# Side-chain swaps in a minibinder against a Sphingomonas cupin

Target, a cupin type-1 domain-containing protein from Sphingomonas sp. Root710: MDLSECDAMTAKFCNDEQRSHVGLLAKAGSRTGGPSRLLFSMPGFSLAHIWFKSGFPLPLHAHDADCLYYVIGGSLRMGTQDLAAGDGFFVPSNVPYTYVAGEGGVELLEFRTSNSFDVTFPTIKRDYWEKLAKTMMAKQADWEGEERPARQFPDFG

Starting design, a 93-residue minibinder: DDDDDITIEIEKDDDGNKFIIIIFRSLRQFLEALGSRNAGRPALEYFLAALDDDDEDDEDIAEAVKFFPSLVKRLADKRRKLKENVIIIFKHE

The site combined a largely hydrophobic sheet surface on the target (Phe40, Phe45, Leu47, Leu68, Leu109, Phe111), a strand running from Gly86 to Val91, and the C-terminal tail around Phe156. The binder laid its second and third helices over the sheet, paired its third strand with the target's strand, and met the tail with its first and second helices. No binding was measured: every structure and outcome here is a computed prediction. Each mutant was made from the running best, initially the starting design, and compared with it.

## R79I and F90K

Binder Arg79, in the third helix, lay against target Phe90 and Pro92. Binder Phe90, in the third strand, paired its backbone with target Gly88 and touched Gly88 and Phe89. Together, the swaps were a likely setback for predicted binding, and a large one. The mutant could not be placed reliably on the target. A β-branched residue in a helix or a charge at the strand pairing could have been responsible.

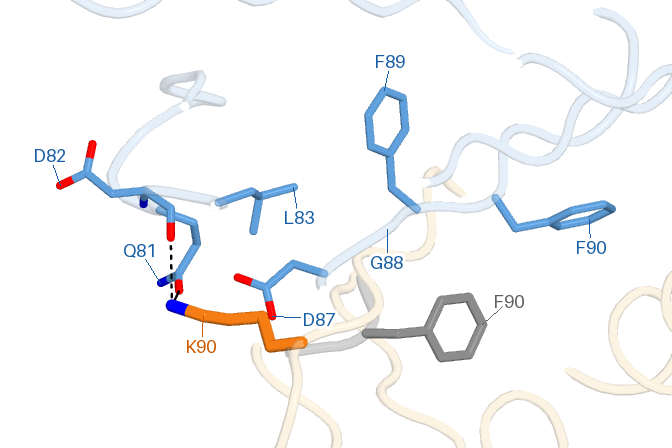
F90K near target Asp87, Gly88 and Phe89, with the old side chain gray, the new one orange and target residues blue. Dashes in these pictures mark polar contacts in a single prediction; the text goes by what most predictions agree on, which may be fewer bonds.

## F19Y

Binder Phe19, in the second strand, rested on target Met78. Once F19Y was in the sequence, predicted affinity was lower. Tyr19 instead met target Val95 and Pro96, hydrogen-bonding to the proline's backbone, while binder Glu11 and Ile21 lost their contacts with target Gln81. The hydroxyl may have drawn the ring toward a polar partner at its neighbours' expense.

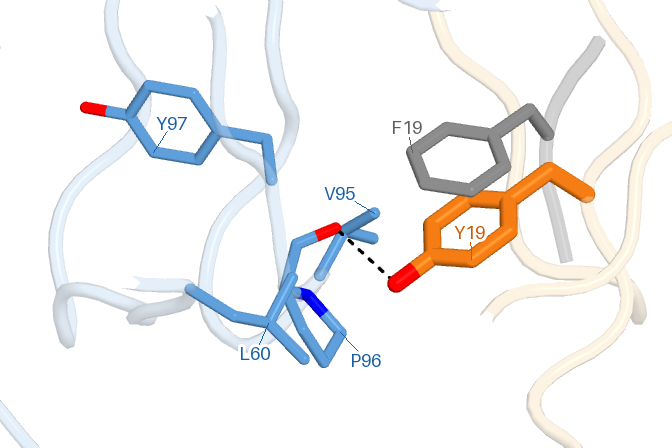
F19Y near target Val95, Pro96 and Tyr97, with the old binder laid onto the new pose.

## A76M

Binder Ala76, in the third helix, sat against target Asp66. Introduced into this binder, A76M was a major setback for modelled binding. No dependable pose emerged, suggesting that the helix lay too close to the target here to admit a long side chain.

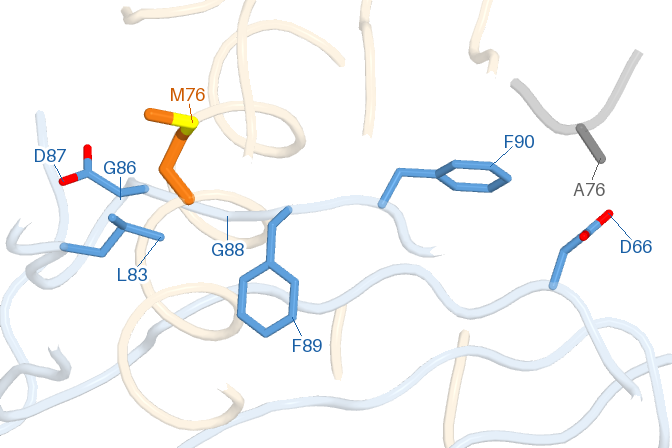
A76M near target Asp66 and Phe90, with the variant laid onto the earlier pose.

## L27K and F68Y

Binder Leu27, in the first helix, touched target Pro154 and Phe156 and shared a backbone hydrogen bond with the latter. Binder Phe68, in the third helix, lay against target Phe45 and Phe111. The swaps yielded a binder predicted to grip the target far less firmly than the running best, with its placement uncertain. Both put polar groups into hydrophobic contacts, so either could have been costly.

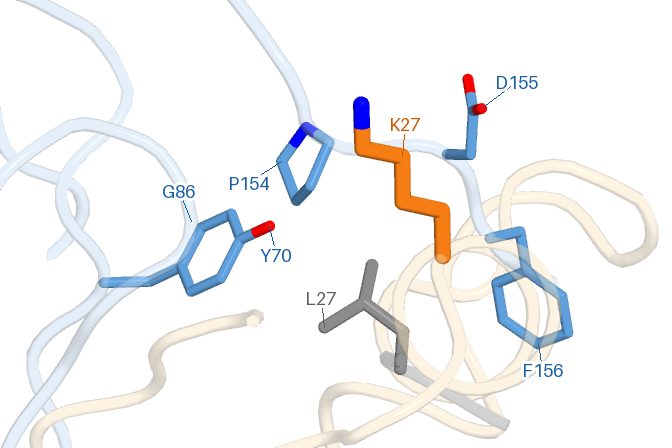
L27K near target Tyr70, Pro154 and Phe156, with the variant laid onto the earlier pose.

## Y46W and V72M

Binder Tyr46, in the second helix, had no persistent target contact, while Val72, in the third, touched target Leu68 and Phe111. According to the prediction, the pair made the binder better at holding the target, and this mutant became the running best. Trp46 still lacked a steady partner, but Met72 kept valine's contacts and reached target Asp66, Cys67, Arg112 and Thr113. Its flexible chain plausibly filled vacant space, although neither swap was tested alone.

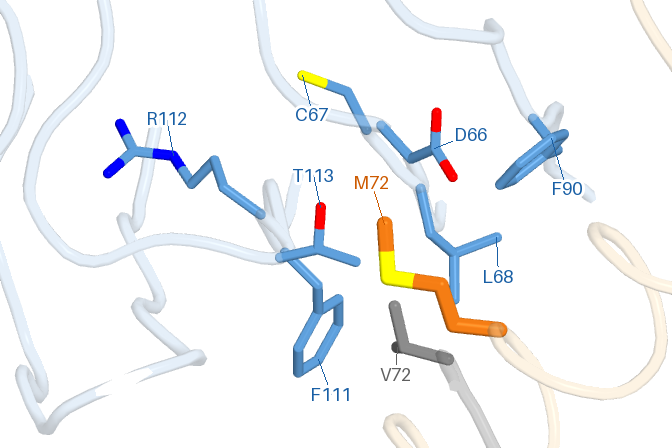
V72M near target Asp66, Cys67, Leu68, Phe111, Arg112 and Thr113.

## F90K

In the new running best, binder Phe90 touched target Leu68, Asp87, Gly88 and Phe89 and retained its backbone pairing with Gly88. The F90K variant was set against that design, and its computed binding was far inferior. No credible arrangement was found. Lysine can make the same backbone bonds, so losing the ring or burying a charge was the probable cause. This swap may also have sufficed to explain the result with R79I.

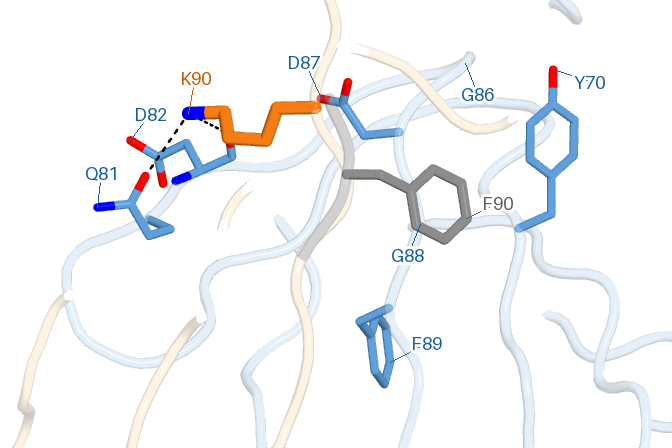
F90K near target Tyr70, Asp87, Gly88 and Phe89.

## D58N

Binder Asp58, in the third helix, made no lasting contact with the target. D58N was a likely setback for predicted binding. Asn58 also had no partner. Elsewhere, binder Arg79 gained a salt bridge to target Asp66, while Leu27 and Arg28 lost hydrogen bonds to the target's tail. The contacts did not explain how this remote swap acted.

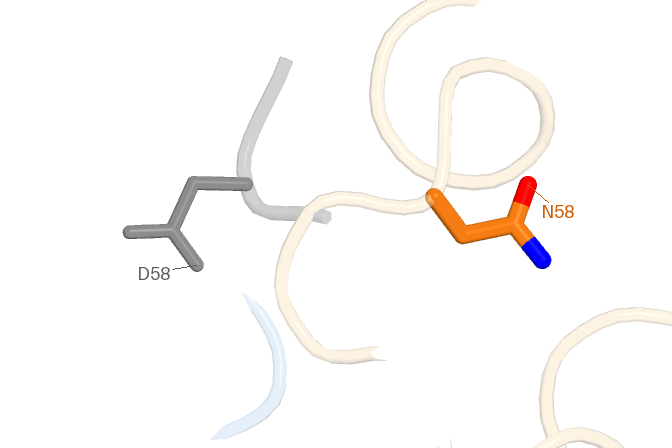
D58N, with the old binder laid onto the new pose and no target residue close enough to draw.

## L27Q

Binder Leu27 held target Phe156 through packing and a backbone hydrogen bond. With L27Q in the sequence, affinity was expected to be lower. Gln27 hydrogen-bonded to target Tyr70 and touched Gly86 and Pro154, but left Phe156, and binder Arg28 lost its hydrogen bonds to the tail. The new polar contact apparently did not compensate for the loosened tail.

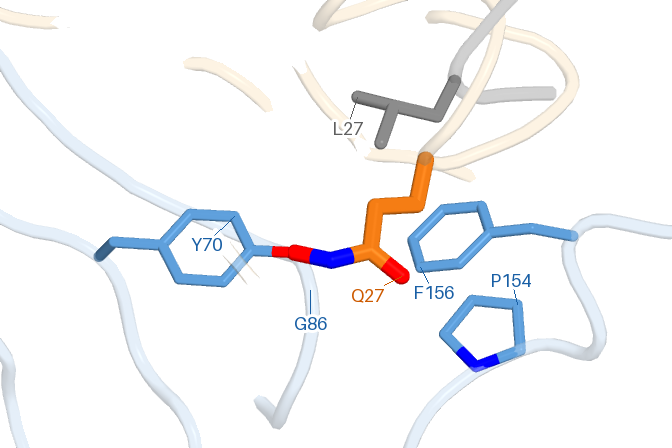
L27Q near target Tyr70, Gly86, Pro154 and Phe156.

## F47A

Binder Phe47, in the second helix, pressed on target Leu47 and Leu109. Introduced into this binder, F47A was an improvement for predicted binding and was carried forward. Ala47 touched target Phe111, binder Trp46 now reached target Phe40 and Phe45, and binder Arg41 bonded to the backbone of target Gly157. Although some contacts were lost elsewhere, removing the ring may have let the helix settle and bring its tryptophan onto the sheet.

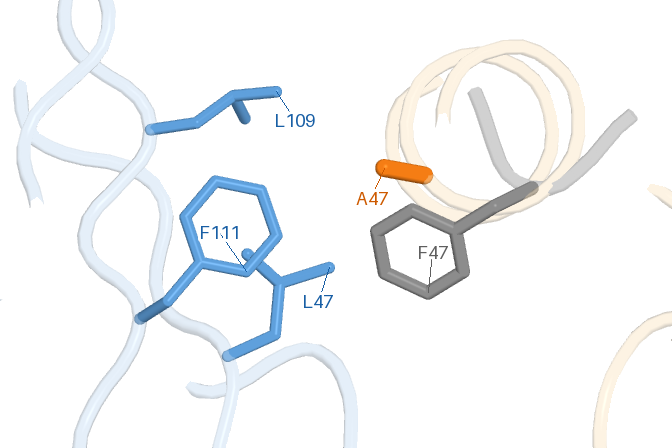
F47A near target Leu47, Leu109 and Phe111, with the old binder laid onto the new pose.

## E11K and I87Y

Binder Glu11, in the first strand, hydrogen-bonded to target Thr80 and Gln81. Binder Ile87, in the loop before the third strand, touched target Val91 and Val95. The swaps gave a binder modelled to grip much less firmly than the running best, and its position was unresolved. Replacing a hydrogen-bond acceptor with a donor and crowding the valines with a ring were both plausible, inseparable causes.

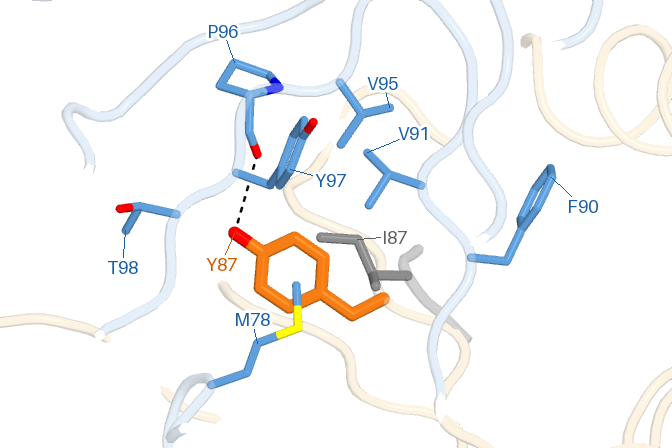
I87Y near target Met78, Val91, Val95 and Tyr97.

## V65W

Binder Val65, in the third helix, nestled against target Phe40, Met42 and Phe45. According to the prediction, V65W made the binder much worse at holding the target. Trp65 kept Phe45 but exchanged the other partners for target Leu47 and Phe111, while binder Leu27, Leu31 and Arg41 lost contacts with the tail. The indole was probably too bulky, shifting the binder across the site.

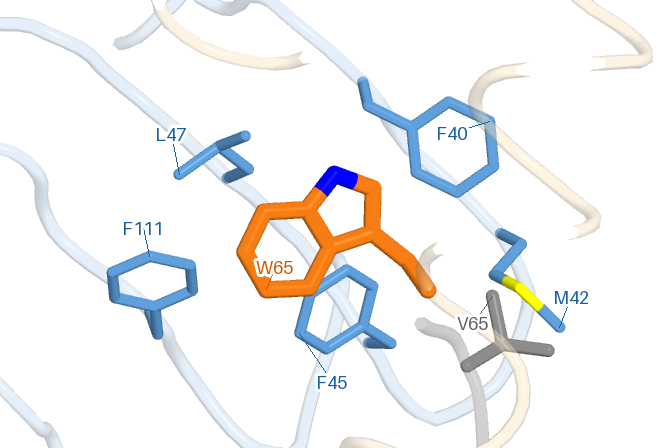
V65W near target Phe40, Met42, Phe45, Leu47 and Phe111.

## I6L

Binder Ile6, in a loop near the N-terminus, had no stable target contact. Set against the running best, the I6L variant showed superior computed binding and replaced it. Leu6 also stayed off the target, and the only gain was binder Asp13 touching target Gly79. These contacts offered no clear explanation.

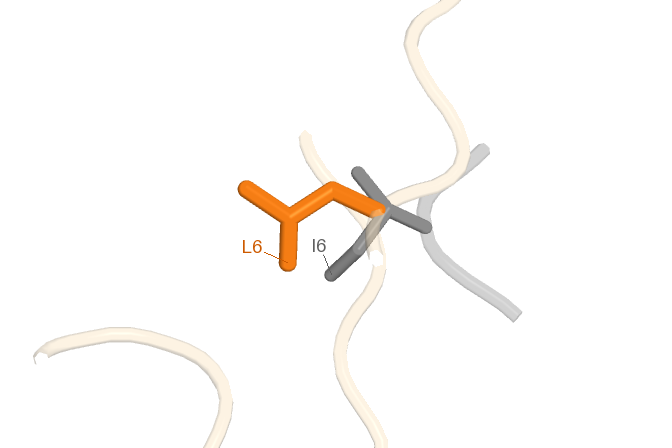
I6L, with no target residue close enough to draw.

## M72F

Binder Met72 spanned target Asp66, Cys67, Leu68, Phe90 and Phe111 through Thr113. M72F was likely a severe setback for predicted binding. Phe72 no longer reached Asp66, Cys67 or Phe90, and nearby binder Pro69 and Ala76 lost target Phe45 and Phe90, respectively. A rigid ring presumably could not follow the recess as methionine did, and displaced the helix.

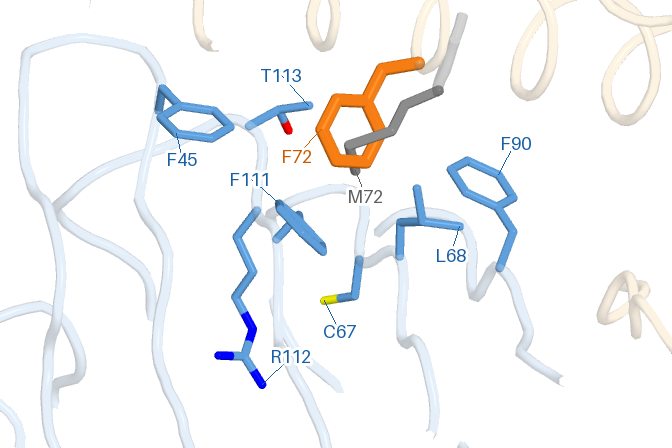
M72F near target Cys67, Leu68, Phe90, Phe111, Arg112 and Thr113.

## I87V

Binder Ile87 lay against target Phe89, Val91 and Val95. Once I87V was present, modelled affinity was lower. Val87 gained target Met78 but lost Val95, and binder Trp46 and Ala47 lost contacts with the target's sheet phenylalanines. Isoleucine's extra carbon may have helped set the binder's position.

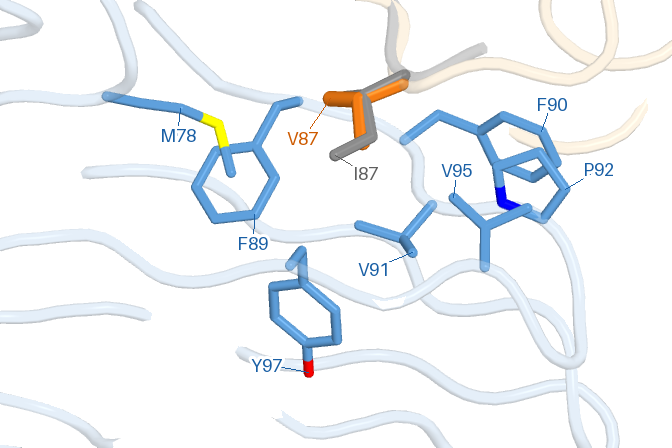
I87V near target Met78, Phe89, Val91 and Val95.

## A50V and F68L

Binder Ala50, in the second helix, only grazed target Arg37, Leu39 and Leu47, while binder Phe68 contacted target Phe45 and Phe111. Introduced together, the swaps were a setback for predicted binding. Val50 rested on Leu39, and Leu68 kept both of phenylalanine's partners, so the contacts left the decline unexplained. Lost aromatic packing or valine's weaker helix preference could have contributed.

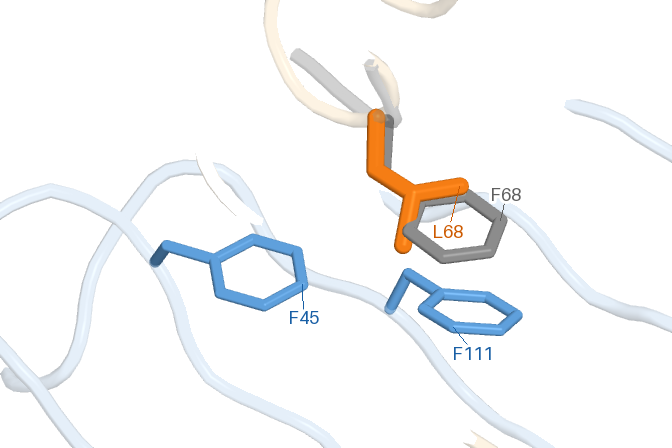
F68L near target Phe45 and Phe111.

## F68Y

Binder Phe68 still lay against target Phe45 and Phe111. F68Y yielded a binder expected to grip far less firmly than the running best, with no trustworthy pose. Only a hydroxyl was added, which suggested that this aromatic pocket lacked room or a hydrogen-bond partner for it. This could also account for the result with L27K.

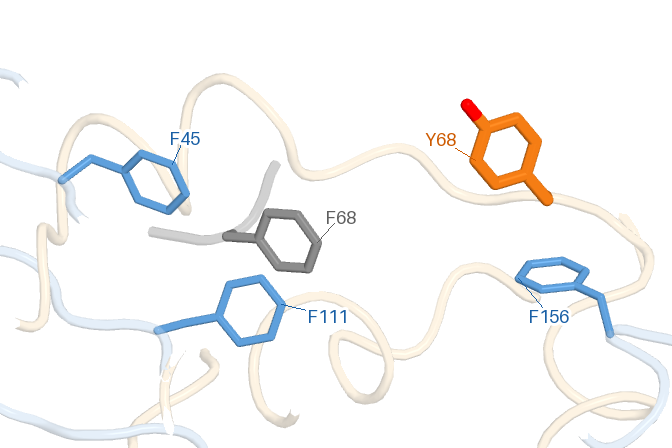
F68Y near target Phe45, Phe111 and Phe156, with the variant laid onto the earlier pose.

## Final design

The overall best carried I6L, Y46W, F47A and V72M. It had a confidently modelled interface and was predicted to bind far better than the starting design.

Final sequence: DDDDDLTIEIEKDDDGNKFIIIIFRSLRQFLEALGSRNAGRPALEWALAALDDDDEDDEDIAEAVKFFPSLMKRLADKRRKLKENVIIIFKHE

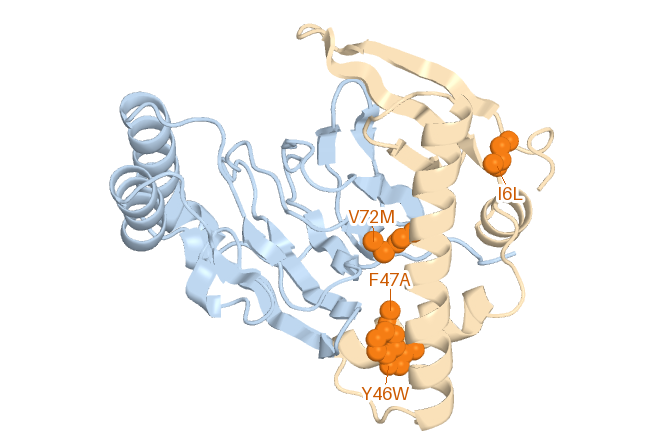
The final complex, with the target pale blue, the binder pale orange and side chains that differ from the start as orange spheres.

## What the target wanted

Over the target's hydrophobic sheet, the predictions favored closely sized nonpolar residues: compact valine at binder position 65, phenylalanine at 68, flexible methionine at 72 and alanine at 76. In the second helix they favored alanine at 47, beside a Trp46 that lay on target Phe40, Phe45 and Leu47.

Along the paired strand they favored binder Phe90 over target Gly88, with isoleucine at 87 and phenylalanine at 19 nearby. At the tail they favored Leu27, which enclosed target Phe156 together with binder Arg28, Leu31 and Arg41. Polar contacts completed the modelled rim: binder Glu11 and Lys91 bonded to target Gln81, and binder Asp52 and Asp53 formed salt bridges with target Arg151 and Arg37, respectively. Away from the interface, Leu6 and Asp58 were preferred for unclear reasons.

The predictions argued against large rings at binder positions 47, 65 and 72, a long side chain at 76, and polar or charged groups at 19, 27, 68 and 90, even where these offered a new hydrogen bond.